Editing a nanobody against a Nif11 domain-containing protein

The target was a Nif11 domain-containing protein from Nostocales.

Target sequence: MNESLNAAQSELQVMEFLAAALQDKVLLDQLMEAMGAKDNAAIITMAVEHGYNFSQESLHQGLTKIFHLMTPIMQEQNLAVSEE

Starting nanobody sequence: QVQLQESGGGLVQAGGSLRLSCAASGNISRYLAMGWYRQAPGKEREFVAGILVFGEINYADSVKGRFTISRDNAKNTVYLQMNSLKPEDTAVYYCAVLELTPLRPPELYSYWGQGTQVTVSS

Structure prediction before any mutation:
Amino acid sequence: MNESLNAAQSELQVMEFLAAALQDKVLLDQLMEAMGAKDNAAIITMAVEHGYNFSQESLHQGLTKIFHLMTPIMQEQNLAVSEE
Amino acid sequence: QVQLQESGGGLVQAGGSLRLSCAASGNISRYLAMGWYRQAPGKEREFVAGILVFGEINYADSVKGRFTISRDNAKNTVYLQMNSLKPEDTAVYYCAVLELTPLRPPELYSYWGQGTQVTVSS
Repeated sequence: MNESLNAAQSELQVMEFLAAALQDKVLLDQLMEAMGAKDNAAIITMAVEHGYNFSQESLHQGLTKIFHLMTPIMQEQNLAVSEE
Repeated sequence: QVQLQESGGGLVQAGGSLRLSCAASGNISRYLAMGWYRQAPGKEREFVAGILVFGEINYADSVKGRFTISRDNAKNTVYLQMNSLKPEDTAVYYCAVLELTPLRPPELYSYWGQGTQVTVSS
């Protein structure tokens, strides 16, 4: 397991975990409950149980980045866009 | 393949209200985020309002207090209630979703509707 302070690798783990949760109704429901309760320890525990390893700081940064993608950054500079 | 259809646009007097709807194919609870954007003639497309799958909501400063985004997962629909409309709100309004794919590595894809015209006369 790579324990280096590579923020990009840790954020990738966050994104992979979120992608897995979106495909798994049971996990998604559990994750939404933990996020609503602001229980970051439970979120990290769920992630470890599913094979993902990231810090609380990386989780926060990953979620913040997603939120900002909804704002001006969705202009096509860094995202694939389908106009259908 | 995501299909999005906006409706509810039209011509309205300043101070009036409109409610936009965006019906999505598939289960909208599985998209990372959904939102509304607008583009006025000669301007770049700009963010209006967005809602994350986890319930967090964000608005552009120019619409805060006047517009409300909401969703109905049972109907696979996201809404934009627009109150106190101003001529500067005149634009084509687009519904968009963010998909976070289970690919390795995961990728973010945006899908866009065809847009609905909102025109606010003074």

Every complex described here was modeled, and every binding outcome was a prediction from those models rather than a measurement.

The starting design was the first template, the running best to which edits were made. With each chain numbered sequentially, the first step changed binder Leu52 to Phe in CDR2 and Ser110 to Asp in CDR3. Leu52 had rested on target Phe67, while Ser110 had grazed target Val81 and Ser82. The pair seemed binding-neutral in the prediction, so the template stayed. Phe52 reached target Ile66, Phe67 and Met70, and Asp110 made no lasting contact. Broader packing was apparently not enough on its own.

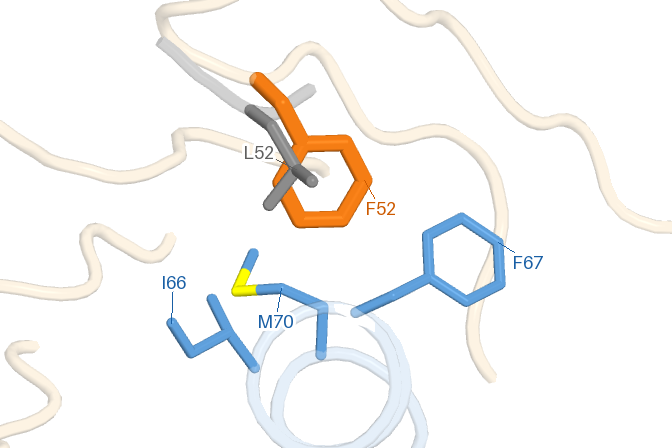
Binder Leu52 to Phe, with the old side chain gray, the new one orange, and target Ile66, Phe67 and Met70 blue. Throughout, dashed lines are the polar contacts of just the one model drawn; a bond that most other predictions lack is treated as absent in the text.

Next came Ser29 to Phe in CDR1, with Leu52 to Ala. Ser29 had brushed target Leu22 and Leu28, and Leu52 had lain against target Phe67. Predicted binding dropped, and the edits were left behind. Phe29 made only the same light contacts, while Ala52 lost steady touch with the target. Lost packing at position 52 was a plausible cause, though neither edit was tried alone.

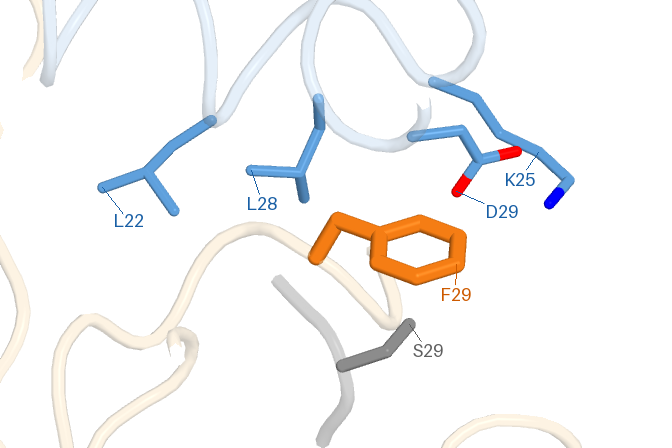
Binder Ser29 to Phe beside target Leu22, Lys25, Leu28 and Asp29.

The third step changed Tyr31 to Phe in CDR1 and Ile57 to Leu in CDR2, residues that had skimmed target Leu22 and Phe67, respectively. The predicted outcome was essentially no change in affinity, and the template stood. Both contacts stayed faint, as might be expected of conservative edits at the rim.

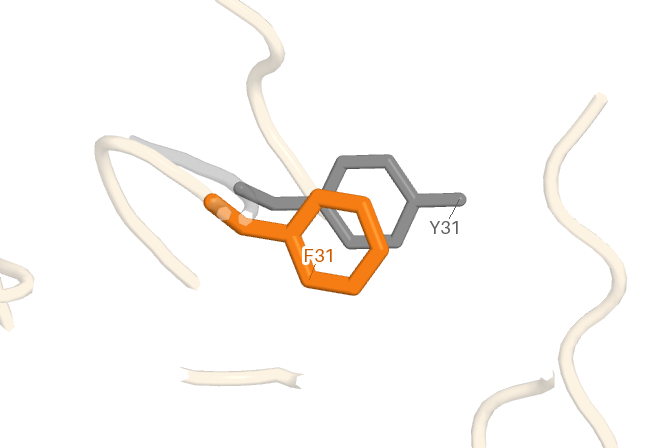
Binder Tyr31 to Phe, with no target residue near enough to draw.

In CDR3, Leu98 to Gly was paired with Pro105 to Thr. Leu98 had lightly touched target Leu69, Met70 and Met74, and Pro105 had grazed target Leu12. The effect on predicted binding was strongly detrimental, and neither edit was kept. No reliable pose emerged. Such light contacts hardly explained the loss, but adding glycine and removing proline may have loosened the loop.

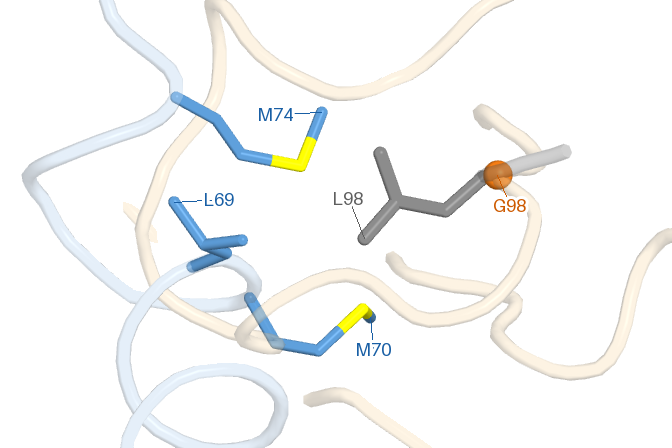
Binder Leu98 to Gly, overlaid on the template's pose near target Leu69, Met70 and Met74.

Tyr31 to Ser then removed the ring that had skimmed target Leu22. This seemed neutral for predicted binding and was not carried forward. Serine kept the glancing contact, suggesting that the interface did not need an aromatic ring there.

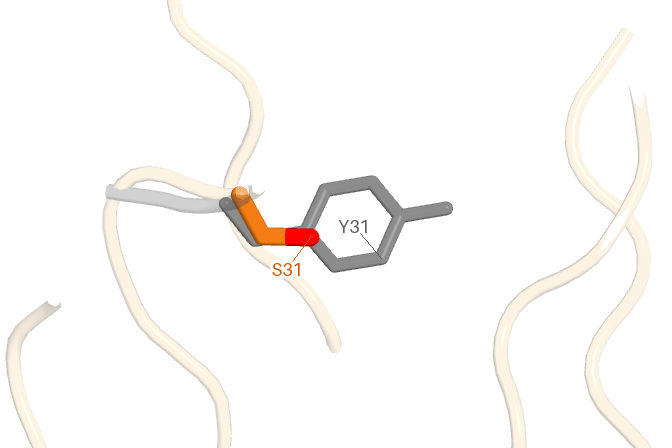
Binder Tyr31 to Ser, with no target residue close enough to show.

The next step combined Asn58 to Met in CDR2 with Leu100 to Tyr in CDR3. Asn58 had leaned on target Phe67, and Leu100 had nestled among target Met15, Leu18, Ala19 and Leu22. Modeled binding fell, so the template remained. The variant could not be placed with confidence. Tyrosine may have been too bulky for that nonpolar helical face, although the methionine could also have contributed.

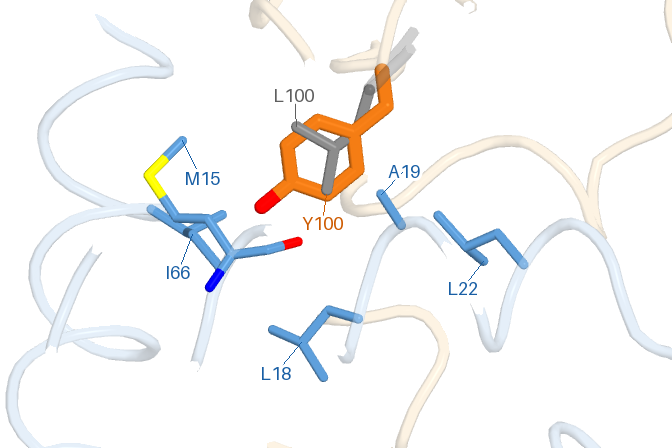
Binder Leu100 to Tyr among target Met15, Leu18, Ala19, Leu22 and Ile66.

Pro106 to Ile and Tyr111 to Asn followed, both in CDR3. Pro106 had sat against target Met15, Glu16 and Ala19, while Tyr111 had made no steady target contact. The prediction was a loss of affinity, and the pair was set aside. The pose was uncertain. Perhaps proline's compact ring had suited the helix, or either residue had supported the loop's shape.

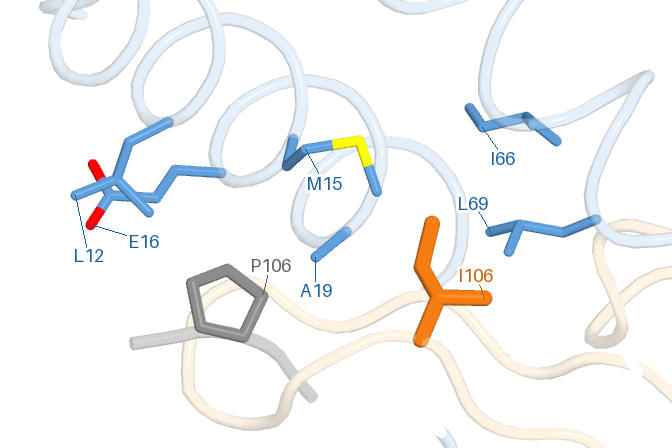
Binder Pro106 to Ile, overlaid on the template's pose near target Met15, Glu16 and Ala19.

In CDR1, Leu32 to Arg replaced a side chain that had packed against target Leu22 and Ile66. The computed effect on binding was severely detrimental, and the edit was discarded. There was no dependable pose to inspect, but burying a long, charged side chain between nonpolar residues was probably costly.

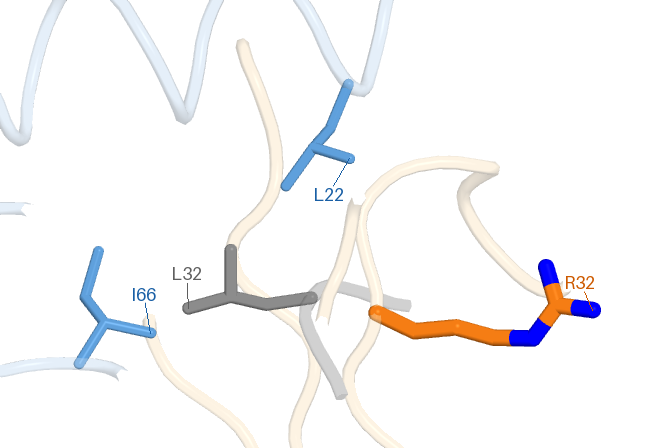
Binder Leu32 to Arg, overlaid on the template's pose beside target Leu22 and Ile66.

Another step joined Phe54 to Lys in CDR2 with Leu100 to Phe. Phe54 had contacted target Leu18, Leu31, Met32 and Met35, and Leu100 had covered target Met15, Leu18, Ala19 and Leu22. Together they seemed to hurt predicted binding badly and were not kept. The model settled on no convincing arrangement. Lysine likely suited the oily patch poorly, though this step could not divide the blame.

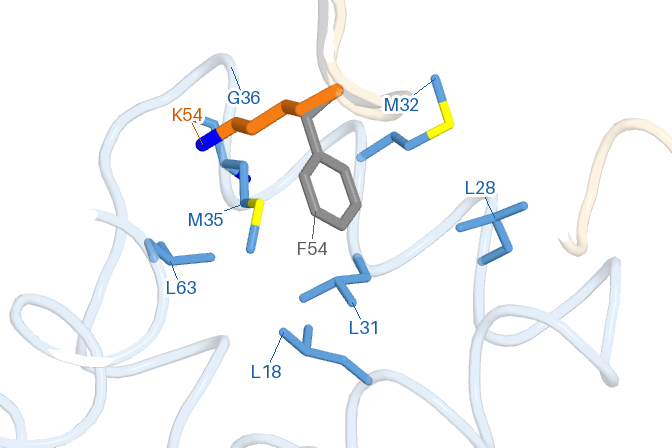
Binder Phe54 to Lys, overlaid on the template's pose among target Leu18, Leu31, Met32 and Met35.

Leu32 to Gly and Ala33 to Leu redistributed bulk within CDR1. Leu32 had touched target Leu22 and Ile66, and Ala33 had touched target Met70. Expected binding declined, leaving the template unchanged. With no trustworthy pose, one possible reading was that glycine gave up packing and rigidity that the neighboring leucine could not replace.

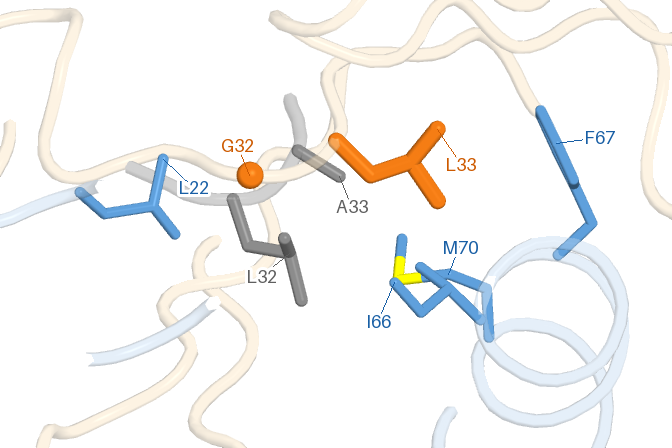
Binder Leu32 to Gly and Ala33 to Leu near target Leu22, Ile66, Phe67 and Met70.

Tyr31 to Trp was then tried with Leu52 to Ala. Tyr31 had brushed target Leu22, and Leu52 had rested on target Phe67. The predicted outcome was a large loss of affinity, and both edits were dropped. The binding geometry was unresolved. Both variants carrying Ala52 had now lost ground, casting suspicion on it, although the bulky tryptophan may have added to the cost.

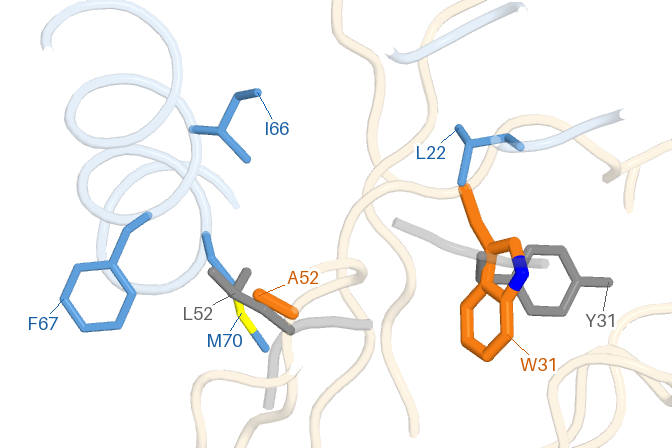
Binder Tyr31 to Trp and Leu52 to Ala near target Leu22, Ile66, Phe67 and Met70.

Leu100 to Phe returned alone, at the site facing target Met15, Leu18, Ala19 and Leu22. Its effect on modeled binding was detrimental, so leucine stayed. The ring reached the same residues, but the pose shifted, separating binder Pro102 from target Gln23 and binder Pro106 from target Met15. This site seemed to prefer leucine's size to an aromatic ring. The steeper loss when Lys54 was also present implied that the lysine had done harm of its own.

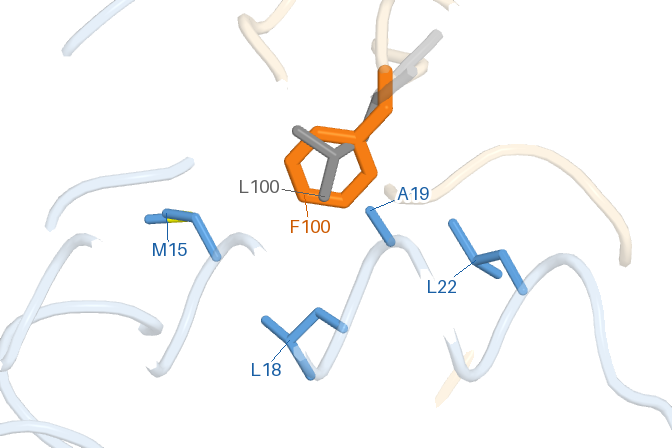
Binder Leu100 to Phe against target Met15, Leu18, Ala19 and Leu22.

Leu32 to Phe came next, with Leu108 to Tyr in CDR3. Leu32 had contacted target Leu22 and Ile66, and Leu108 had contacted target Leu69. The pair seemed to hurt binding in the prediction and was not adopted. Both rings kept those partners and added target Met15, with Phe32 also reaching target Leu18. However, the binder moved: its Ala33 and framework Phe47 lost target Met70, and its Leu100 lost target Leu18. The added bulk probably displaced useful packing elsewhere.

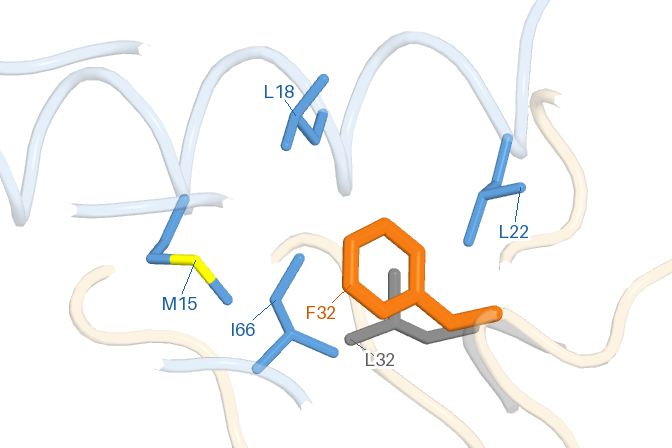
Binder Leu32 to Phe among target Met15, Leu18, Leu22 and Ile66.

Leu32 to Ile was then paired with Ser110 to Asp. Leu32 had lain against target Leu22 and Ile66, while Ser110 had grazed target Val81 and Ser82. Predicted binding rose, and this variant became the template. Ile32 kept the same partners, and Asp110 had no steady ones, so the contacts did not explain the gain. Isoleucine's branching near the backbone may have steadied CDR1, but neither edit was isolated.

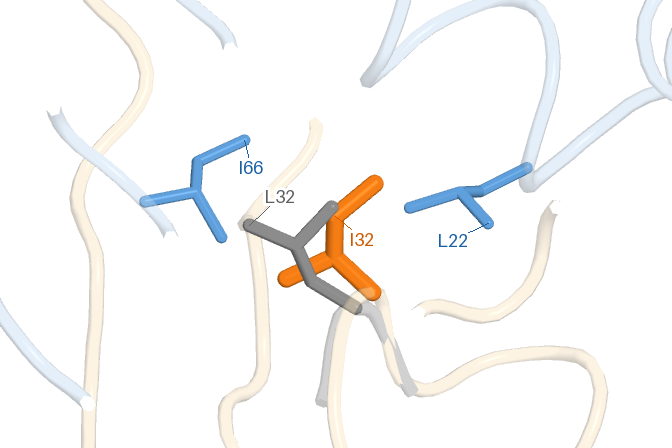
Binder Leu32 to Ile beside target Leu22 and Ile66.

On that template came Ser29 to Arg and, in CDR3, Thr101 to Lys. Ser29 had brushed target Leu22 and Leu28, and Thr101 had skimmed target Ala19. The prediction was a gain of affinity, and both edits were carried forward. Arg29 packed against target Leu28 and formed a salt bridge with target Asp29, while Lys101 still only skimmed target Ala19. Binder Arg104 lost a salt bridge with target Glu16, and binder Pro106 lost target Ala19. The new arginine contacts plausibly outweighed those losses, though the lysine may have contributed.

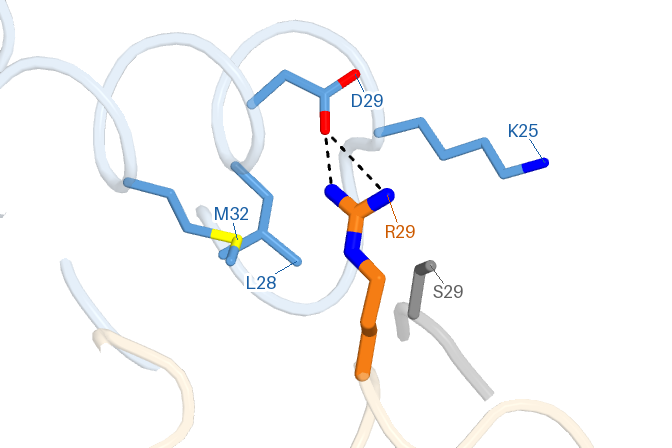
Binder Ser29 to Arg near target Lys25, Leu28, Asp29 and Met32.

Ala33 to Ile enlarged a side chain that had touched target Met70. The effect on predicted binding was favorable, and the edit joined the template. Ile33 reached target Ile66, Leu69 and Met70. The pose shifted, bringing binder Tyr37 against target Met74, binder Leu52 against target Met70 and binder Pro102 against target Ala19, while binder Leu98 lost target Met70. Isoleucine probably filled nonpolar space that alanine had left open.

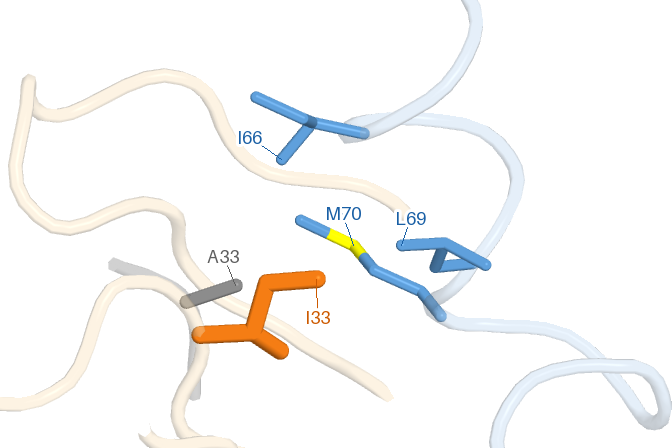
Binder Ala33 to Ile against target Ile66, Leu69 and Met70.

The best design thus carried Ser29 to Arg, Leu32 to Ile, Ala33 to Ile, Thr101 to Lys and Ser110 to Asp. It was predicted to bind far better than the start, with a confidently modeled interface.

Final nanobody sequence: QVQLQESGGGLVQAGGSLRLSCAASGNIRRYIIMGWYRQAPGKEREFVAGILVFGEINYADSVKGRFTISRDNAKNTVYLQMNSLKPEDTAVYYCAVLELKPLRPPELYDYWGQGTQVTVSS

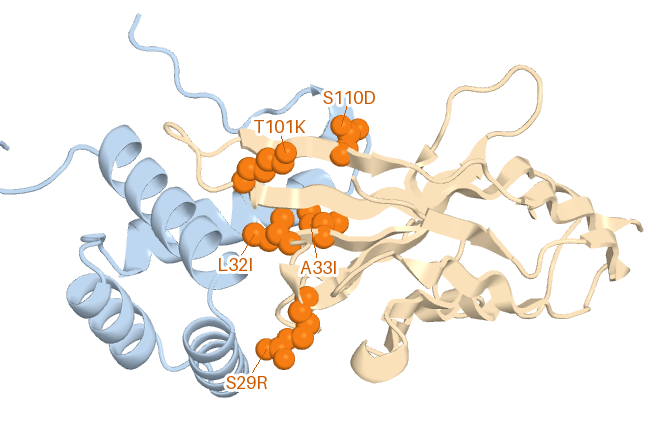
The whole final complex, with the target pale blue, the binder pale orange and side chains that differ from the start as orange spheres.

What the predictions favored against this target was a nonpolar surface of well-matched side chains. Binder Ile32 and Ile33 covered target Leu22, Ile66, Leu69 and Met70. Binder Leu100 fitted the target helix from Met15 to Leu22, binder Phe54 occupied the patch around target Leu31, Met32 and Met35, and binder Leu52 lay on target Phe67 and Met70. From the framework, Phe47 packed against target Met70 and Thr71, and Tyr37 hydrogen-bonded to the backbone of target Met70. At the rim, binder Arg29 paired with target Asp29, although it also sat near the like charge of target Lys25.

The predictions argued against positive charge at binder positions 32 and probably 54, and against aromatic bulk at 100 and possibly 32. Less certainly, because those edits came in pairs, they discouraged trimming binder Leu32, Leu52 or Leu98 and replacing Pro105 or Pro106. They favored added bulk where there seemed to be room for it, as at position 33, and charge at the edge where a partner was within reach.